The target is diphosphoinositol-polyphosphate diphosphatase from Enterobacterales.

Target sequence: MEIKSINDIRYLKFLFIAYFFLLIGCNSRPTDIPVPPENFYQVSEKIYRSGQPTPGEMKWLEAQGIKTIINLREYHSDSDDVKNTQLEAFQVKMNAGRITDEDIIAVLRKINSSSGPVLVHCWHGSDRTGTVIAMYRLIFENWTKEQAITELRKKEYGYHELFFPNIVQYLEEVDISVIKQQVFD

Starting minibinder sequence: QSFVDSLPKDNDDALYQLLAMAKEIDAKKAGGEKLSEQEEKILEAVERLLKAYREGDKAKTWRSVAEETFK

The two are predicted to dock like this:
């Protein structure tokens, strides 16, 4: 093939990339590879956070000793994703635009009753997950609201404050004593 | 095929793609650029969706709100 234009250069780059994938076995599916999920962080000895794990990432989580997956998504169930693992899948459907005490209490009660390490996730691991982690800090670790909101806003977690400013408002306004009474009751 | 049908089937994936588009369009508008009809409808769909979320209207999904906006 003669290279005579910028389009020929782009075509050659595309062929090189395709050739590279053939060498690494492009029939492998990335979702089957046991790697950490996106946005994966340890929060505490017991608690981890991430975006939505793939089935392969669920196997990776199991291998790390995680026992329970708490899914915060409204329209996605983890049941198919965990089917080849011993992970417990638990779901609390949360709306990032309207956080409620009832949903927070349900998640924190599940965390409190779980004997092994727990992963909390939504889609990105940023908004609904960030809210739950902030409440975990307030309720279980007695952080101040300022400390929890500062962690929520850490750049690597990706909180979409432009679209969900209600999350910070919820954290500022929530009655910690009410939540503690219901979680530990 | 409508714009809404071109979005991912996963509800969160589609929602966050729509929000990302709205962010880019808002930046364009703030810079004084003229918006296309589709861009204006994307902003309207996002505003209606976020309103429905805040009001807790469980009878409306983000797709139903978007479809009403784009028809």
């Amino acid at each position: 093939m003669e290279i005579k234009s910028i389009n020929d250069i782009r075509y050659l780059k595309f062929l090189f990339i395709a050739y590279f994938f053939l060498l690494i076995g492009c029939n492998s599916r990335p979702t089957d590879i046991p790697v950490p999920p996106e946005n994966f962080y340890q929060v505490s000895e017991k608690i981890y956070r991430s975006g939505q794990p793939t089935p392969g990432e669920m196997k990776w989580l199991e291998a790390q000793g995680i026992k329970t997956i708490i899914n915060l998504r409204e329209y996605h169930s983890d049941s198919d994703d965990v089917k080849n693992t011993q992970l417990e899948a638990f779901q609390v459907k949360m709306n990032a635009g309207r956080i409620t005490d009832e949903d927070i209490i349900a998640v924190l009660r599940k965390i409190n009753s779980s004997s092994g390490p727990v992963l909390v996730h939504c889609w990105h691991g940023s908004d609904r997950t960030g809210t739950v982690i902030a409440m975990y800090r307030l309720i279980f670790e007695n952080w101040t609201k300022e400390q929890a909101i500062t962690e929520l806003r850490k750049k690597e977690y990706g909180y979409h404050e432009l679209f969900f400013p209600n999350i910070v408002q919820y954290l500022e306004e929530v009655d910690i004593s009410v939540i503690k009474q219901q979680v530990f009751d | 095929q409508s714009f809404v049908d071109s979005l991912p089937k996963d509800n969160d994936d589609a929602l966050y793609q729509l929000l990302a588009m709205a962010k880019e369009i808002d930046a364009k508008k703030a810079g004084g650029e003229k918006l296309s009809e589709q861009e204006e409808k994307i902003l309207e769909a996002v505003e209606r969706l976020l309103k429905a979320y805040r009001e807790g209207d469980k009878a409306k999904t983000w797709r139903s709100v978007a479809e009403e906006t784009f028809k």

Every structure and every effect on binding described here is a computed prediction, not a measurement.

## Trial 1: D13A

As a variant of the starting design, D13A is predicted to be a stronger binder. In helix 1 of the binder, aspartate and alanine both rest against target W123, but the pose shifts and binder L50 now meets target F163. A methyl group plausibly suits the tryptophan ring better than a carboxylate, which is costly to withdraw from water. The variant becomes the running best.

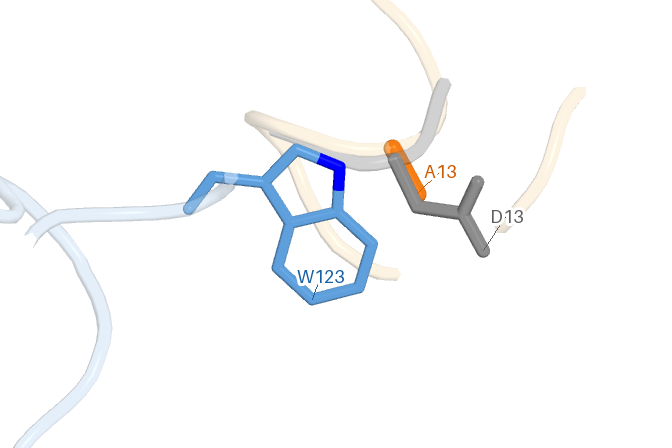
D13A beside target W123, with the old side chain in gray, the new one in orange and the target in blue. Each close-up shows one of several predicted models, with close polar atoms joined by dashes; only those that persist from model to model count as bonds in the text.

## Trial 2: A13I

The A13I variant is expected to bind far less strongly than the running best. Isoleucine still touches target W123, and the pose shifts again. Hydrophobicity alone therefore seems insufficient here: the bulky, branched side chain probably crowds a space that fits a methyl group. A13 stays.

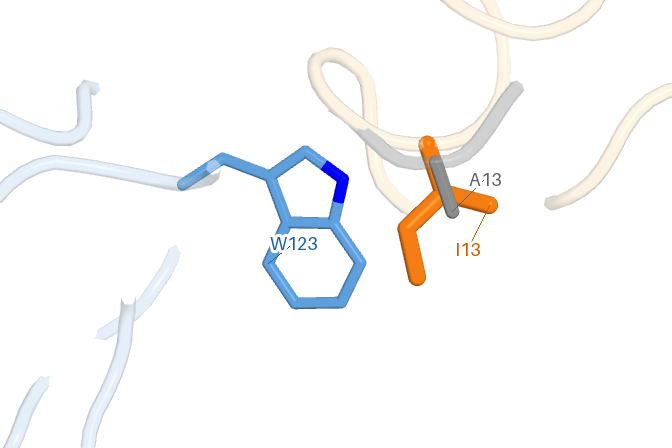
A13I beside target W123.

## Trial 3: D12M

With D12M, predicted binding moves sharply downward. Binder D12, in helix 1, forms salt bridges with target R73 and R128 and lies against R73 and W123. With methionine, the binder cannot be placed reliably on the target. The likely cause is the loss of a negative charge facing the arginines, and D12 is retained.

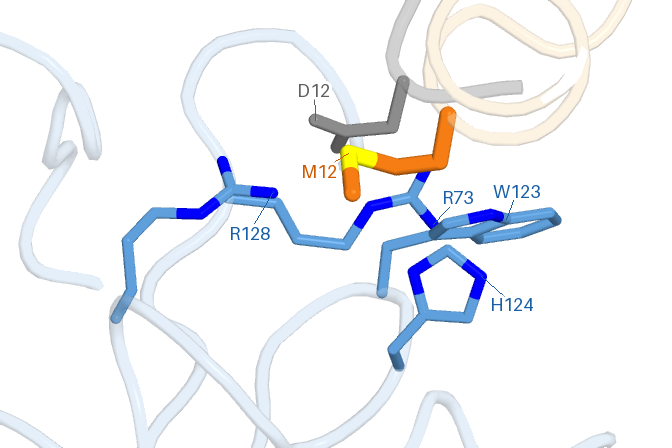
D12M laid onto the earlier design's pose, with target R73, W123, H124 and R128.

## Trial 4: L19V

L19V is predicted to be affinity-reducing. Leucine in helix 1 spans target F163 and F164, whereas the shorter valine reaches only F163. In the shifted pose, binder A22 meets target F163, binder R54 gains a backbone hydrogen bond with target R98, and binder K23 leaves target L162. The gains apparently fail to repay the lost reach to F164, and leucine stays.

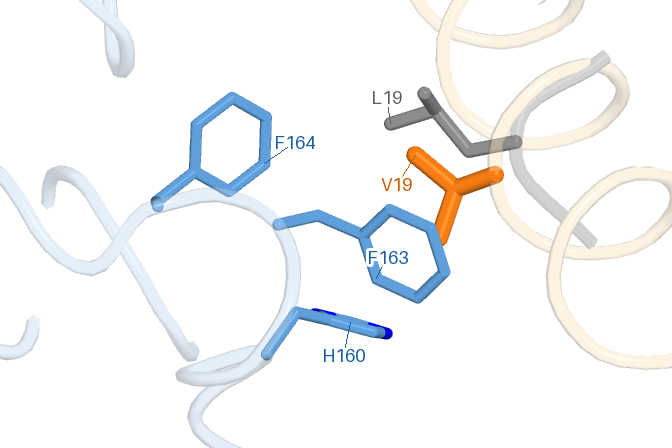
L19V with target H160, F163 and F164.

## Trial 5: D26L+L49I

As a variant of the running best, D26L+L49I is computed to be a stronger binder. In helix 1, D26 has no persistent target contact, while the new leucine grazes target L162. Position 49, in helix 2, has no steady partner before or after. Elsewhere, binder A22 and V46 settle against target F163 and binder Y16 against target D127, while binder K23 loses target L162.

Removing a charge near this hydrophobic patch may help, as may altered packing between the helices, but neither mutation is tested alone. Both are carried forward.

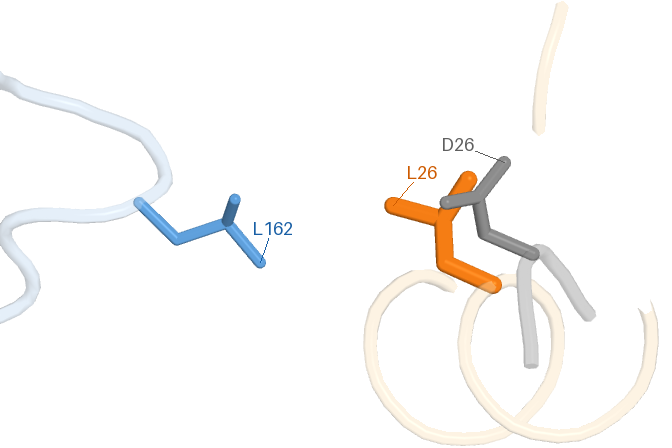
D26L beside target L162.

## Trial 6: W62P

The W62P variant is expected to bind more strongly. Neither the tryptophan in helix 3 nor its replacement holds a contact with the target, but neighbouring binder T61 now lies against target Y75. Proline restricts the backbone and lacks an amide hydrogen, so it may reshape this stretch and reposition T61. P62 joins the running best.

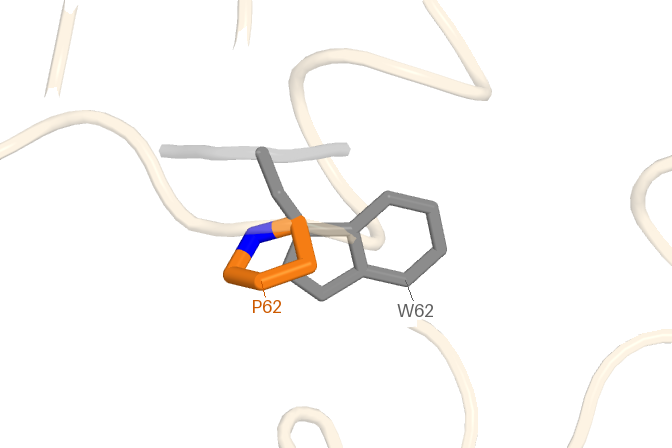
W62P, with no target residue close enough to be drawn.

## Trial 7: L15Y

For L15Y, the predicted direction of binding is downward. Leucine in helix 1 only brushes target F164, while tyrosine presses against it. Binder Y53 gains a hydrogen bond to target E74, but binder L50 loses its contact with F164. The larger ring may take space that L50 uses to better effect. L15 is kept.

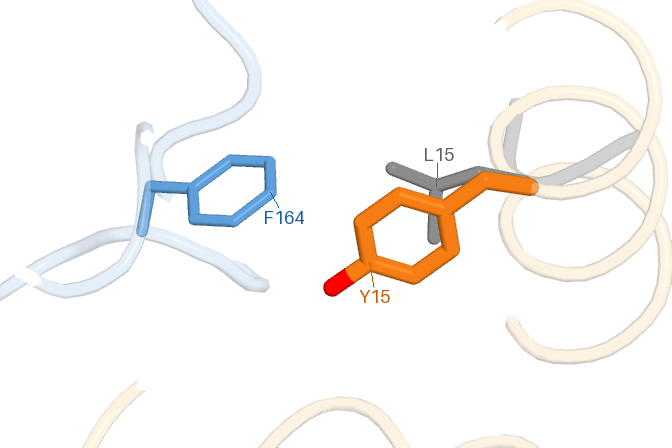
L15Y beside target F164.

## Trial 8: E55D

E55D is modelled as roughly affinity-neutral. Both acids at this helix 2 position make only glancing contact with target R98. With the charge preserved and the contact marginal, a shorter side chain seems to matter little. The running best keeps E55.

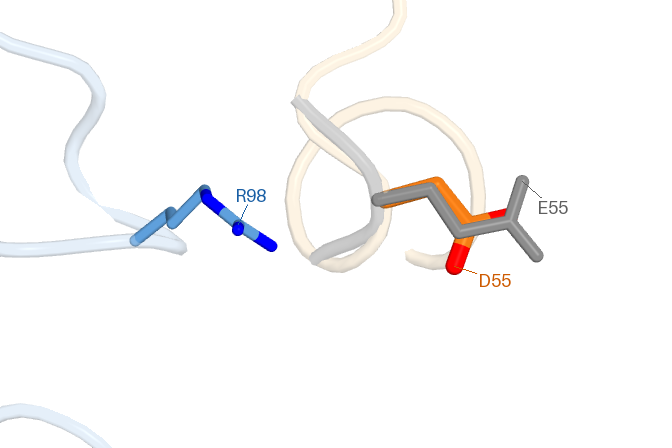
E55D beside target R98.

## Trial 9: L19I

L19I is predicted to be about as effective a binder as the running best. Like leucine, isoleucine reaches both target F163 and F164. Since it shares valine's branching near the backbone, the comparison suggests that valine's shortcoming is its size. L19 remains.

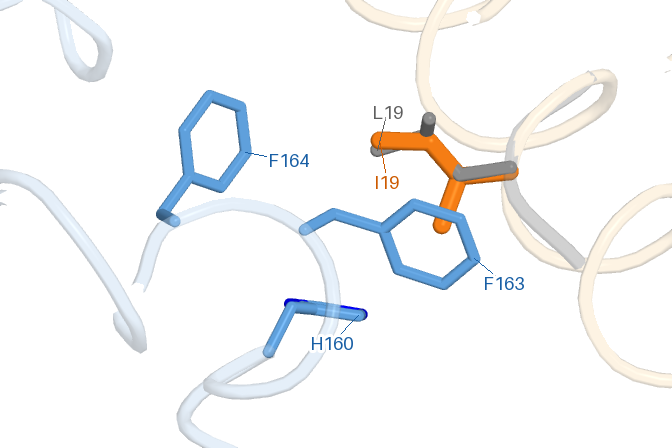
L19I with target H160, F163 and F164.

## Trial 10: Y53F

The Y53F variant is expected to bind about as strongly as the running best. Either ring in helix 2 rests on target N95 and G97, and the backbone hydrogen bond with N95 persists. Phenylalanine also touches target F164, without evident benefit. The hydroxyl appears dispensable, though the mutation is not adopted.

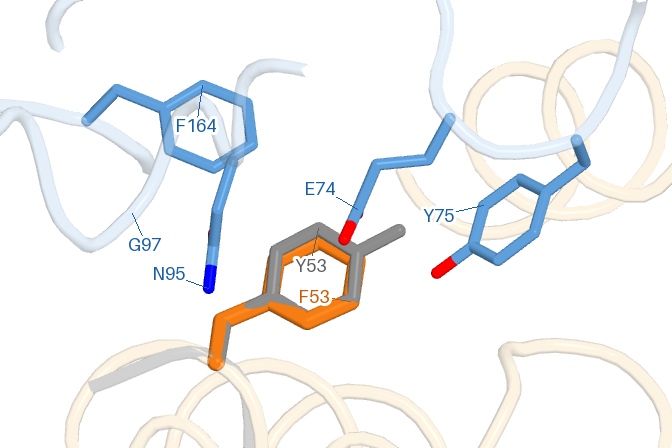
Y53F with target E74, Y75, N95, G97 and F164.

## Trial 11: K23E

K23E moves predicted binding in neither direction to any clear extent. Lysine and glutamate in helix 1 both lie against target F163. Tolerance of the reversed charge suggests that the contact uses the methylene groups common to both side chains. K23 stays.

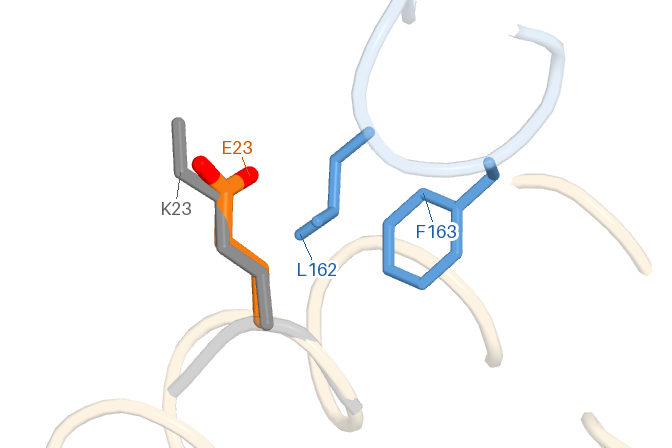
K23E with target L162 and F163.

## Trial 12: Y16K

Y16K is predicted to be severely affinity-reducing. The tyrosine in helix 1 nestles among target W123, H124, D127, H160 and F164 and forms a hydrogen bond with D127. The lysine variant has no dependable bound arrangement. Although lysine could in principle pair with D127, its flexible chain probably cannot fill this largely aromatic pocket. Y16 is retained.

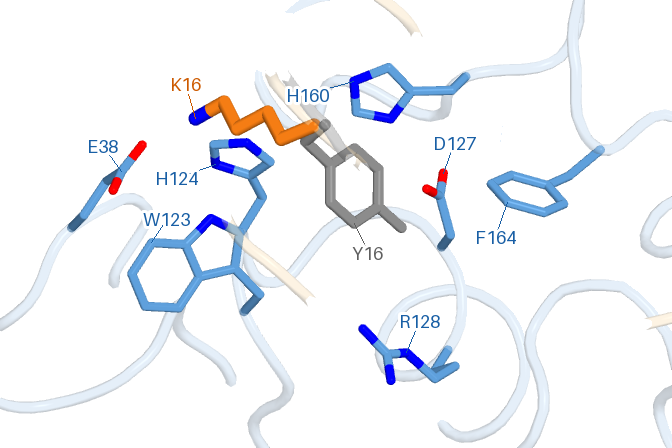
Y16K laid onto the earlier design's pose, with target E38, W123, H124, D127, R128, H160 and F164.

## Trial 13: L19A+L50F

As a variant of the running best, L19A+L50F is computed to be a weaker binder. Alanine in helix 1 keeps target F163 but loses F164, while phenylalanine in helix 2 touches both, as L50 does. Target F163 gains contact with binder Y16 but parts from binder A22, K23 and V46.

The result fits the need for reach at position 19, although the larger F50 could also disturb the packing. Their effects cannot be separated, and neither mutation is kept.

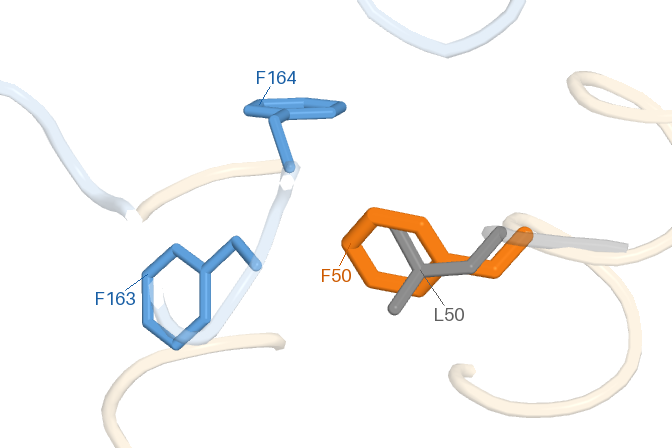
L50F with target F163 and F164.

## Trial 14: A22R

The A22R variant is expected to bind far less strongly. Alanine in helix 1 sits against target F163, whereas arginine finds no lasting partner, and binder K23, V46 and L50 also lose F163. A long, charged side chain in this close space probably pries the hydrophobic cluster apart. A22 stays.

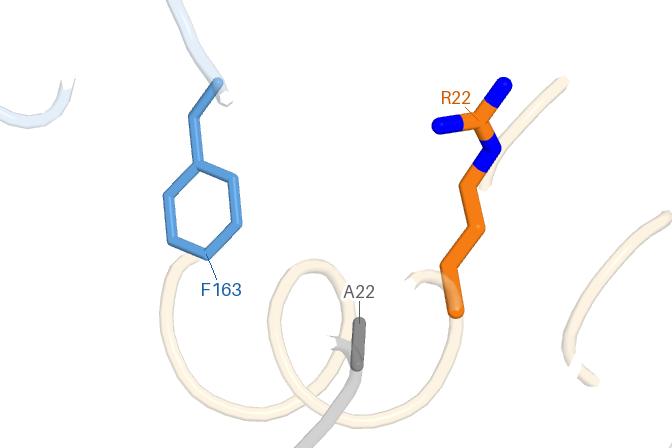
A22R beside target F163.

## Trial 15: N11W

With N11W, predicted binding stays roughly level. Both side chains in helix 1 lean on target Y75. Binder Y53 gains packing and a hydrogen bond to the backbone at target A96. Binder R54 meets target G97 but gives up its backbone hydrogen bond with target R98, and binder T61 leaves Y75. These changes may simply cancel, and N11 is kept.

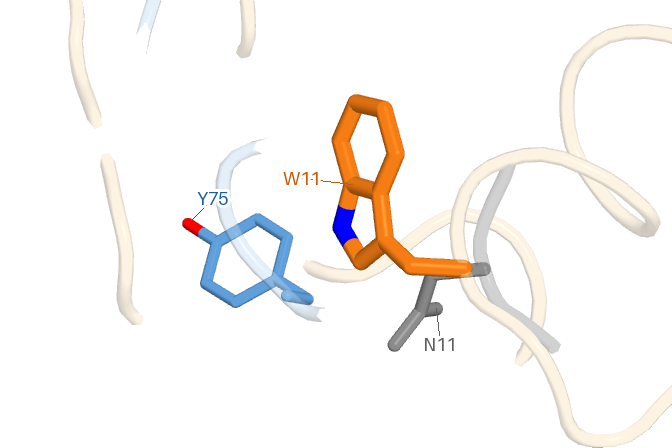
N11W beside target Y75.

## The resulting design

The overall best is the design from trial 6, D13A+D26L+L49I+W62P. It is predicted to bind far more strongly than the start, with a confidently modelled interface.

Final sequence: QSFVDSLPKDNDAALYQLLAMAKEILAKKAGGEKLSEQEEKILEAVERILKAYREGDKAKTPRSVAEETFK

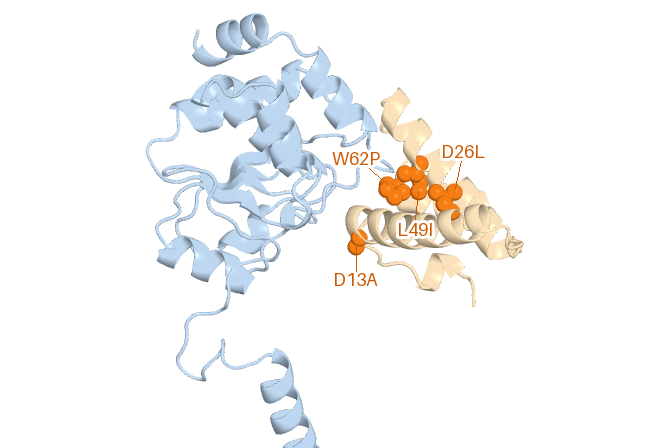
The final complex, with the target in pale blue, the binder in pale orange and the side chains that differ from the start as orange spheres.

## What the target wants

The predictions favor an acid at binder position 12, facing target R73 and R128, and tyrosine at position 16, filling the pocket at target D127. Between them, position 13 does best with a small, uncharged side chain against target W123.

Around target F163 and F164, they favor a closely fitted hydrophobic surface. Leucine or isoleucine at binder position 19 reaches both rings, as does binder L50, while binder A22, K23, L26 and V46 gather around F163. Proline at binder position 62 appears to help indirectly, and positions 11, 23, 53 and 55 tolerate the substitutions tried.

The predictions disfavor shortening binder position 19 or placing tyrosine at 15. The changes most to be avoided are removing the charge at 12, exchanging the ring at 16 for lysine, and putting a bulky side chain in place of alanine at 13 or 22.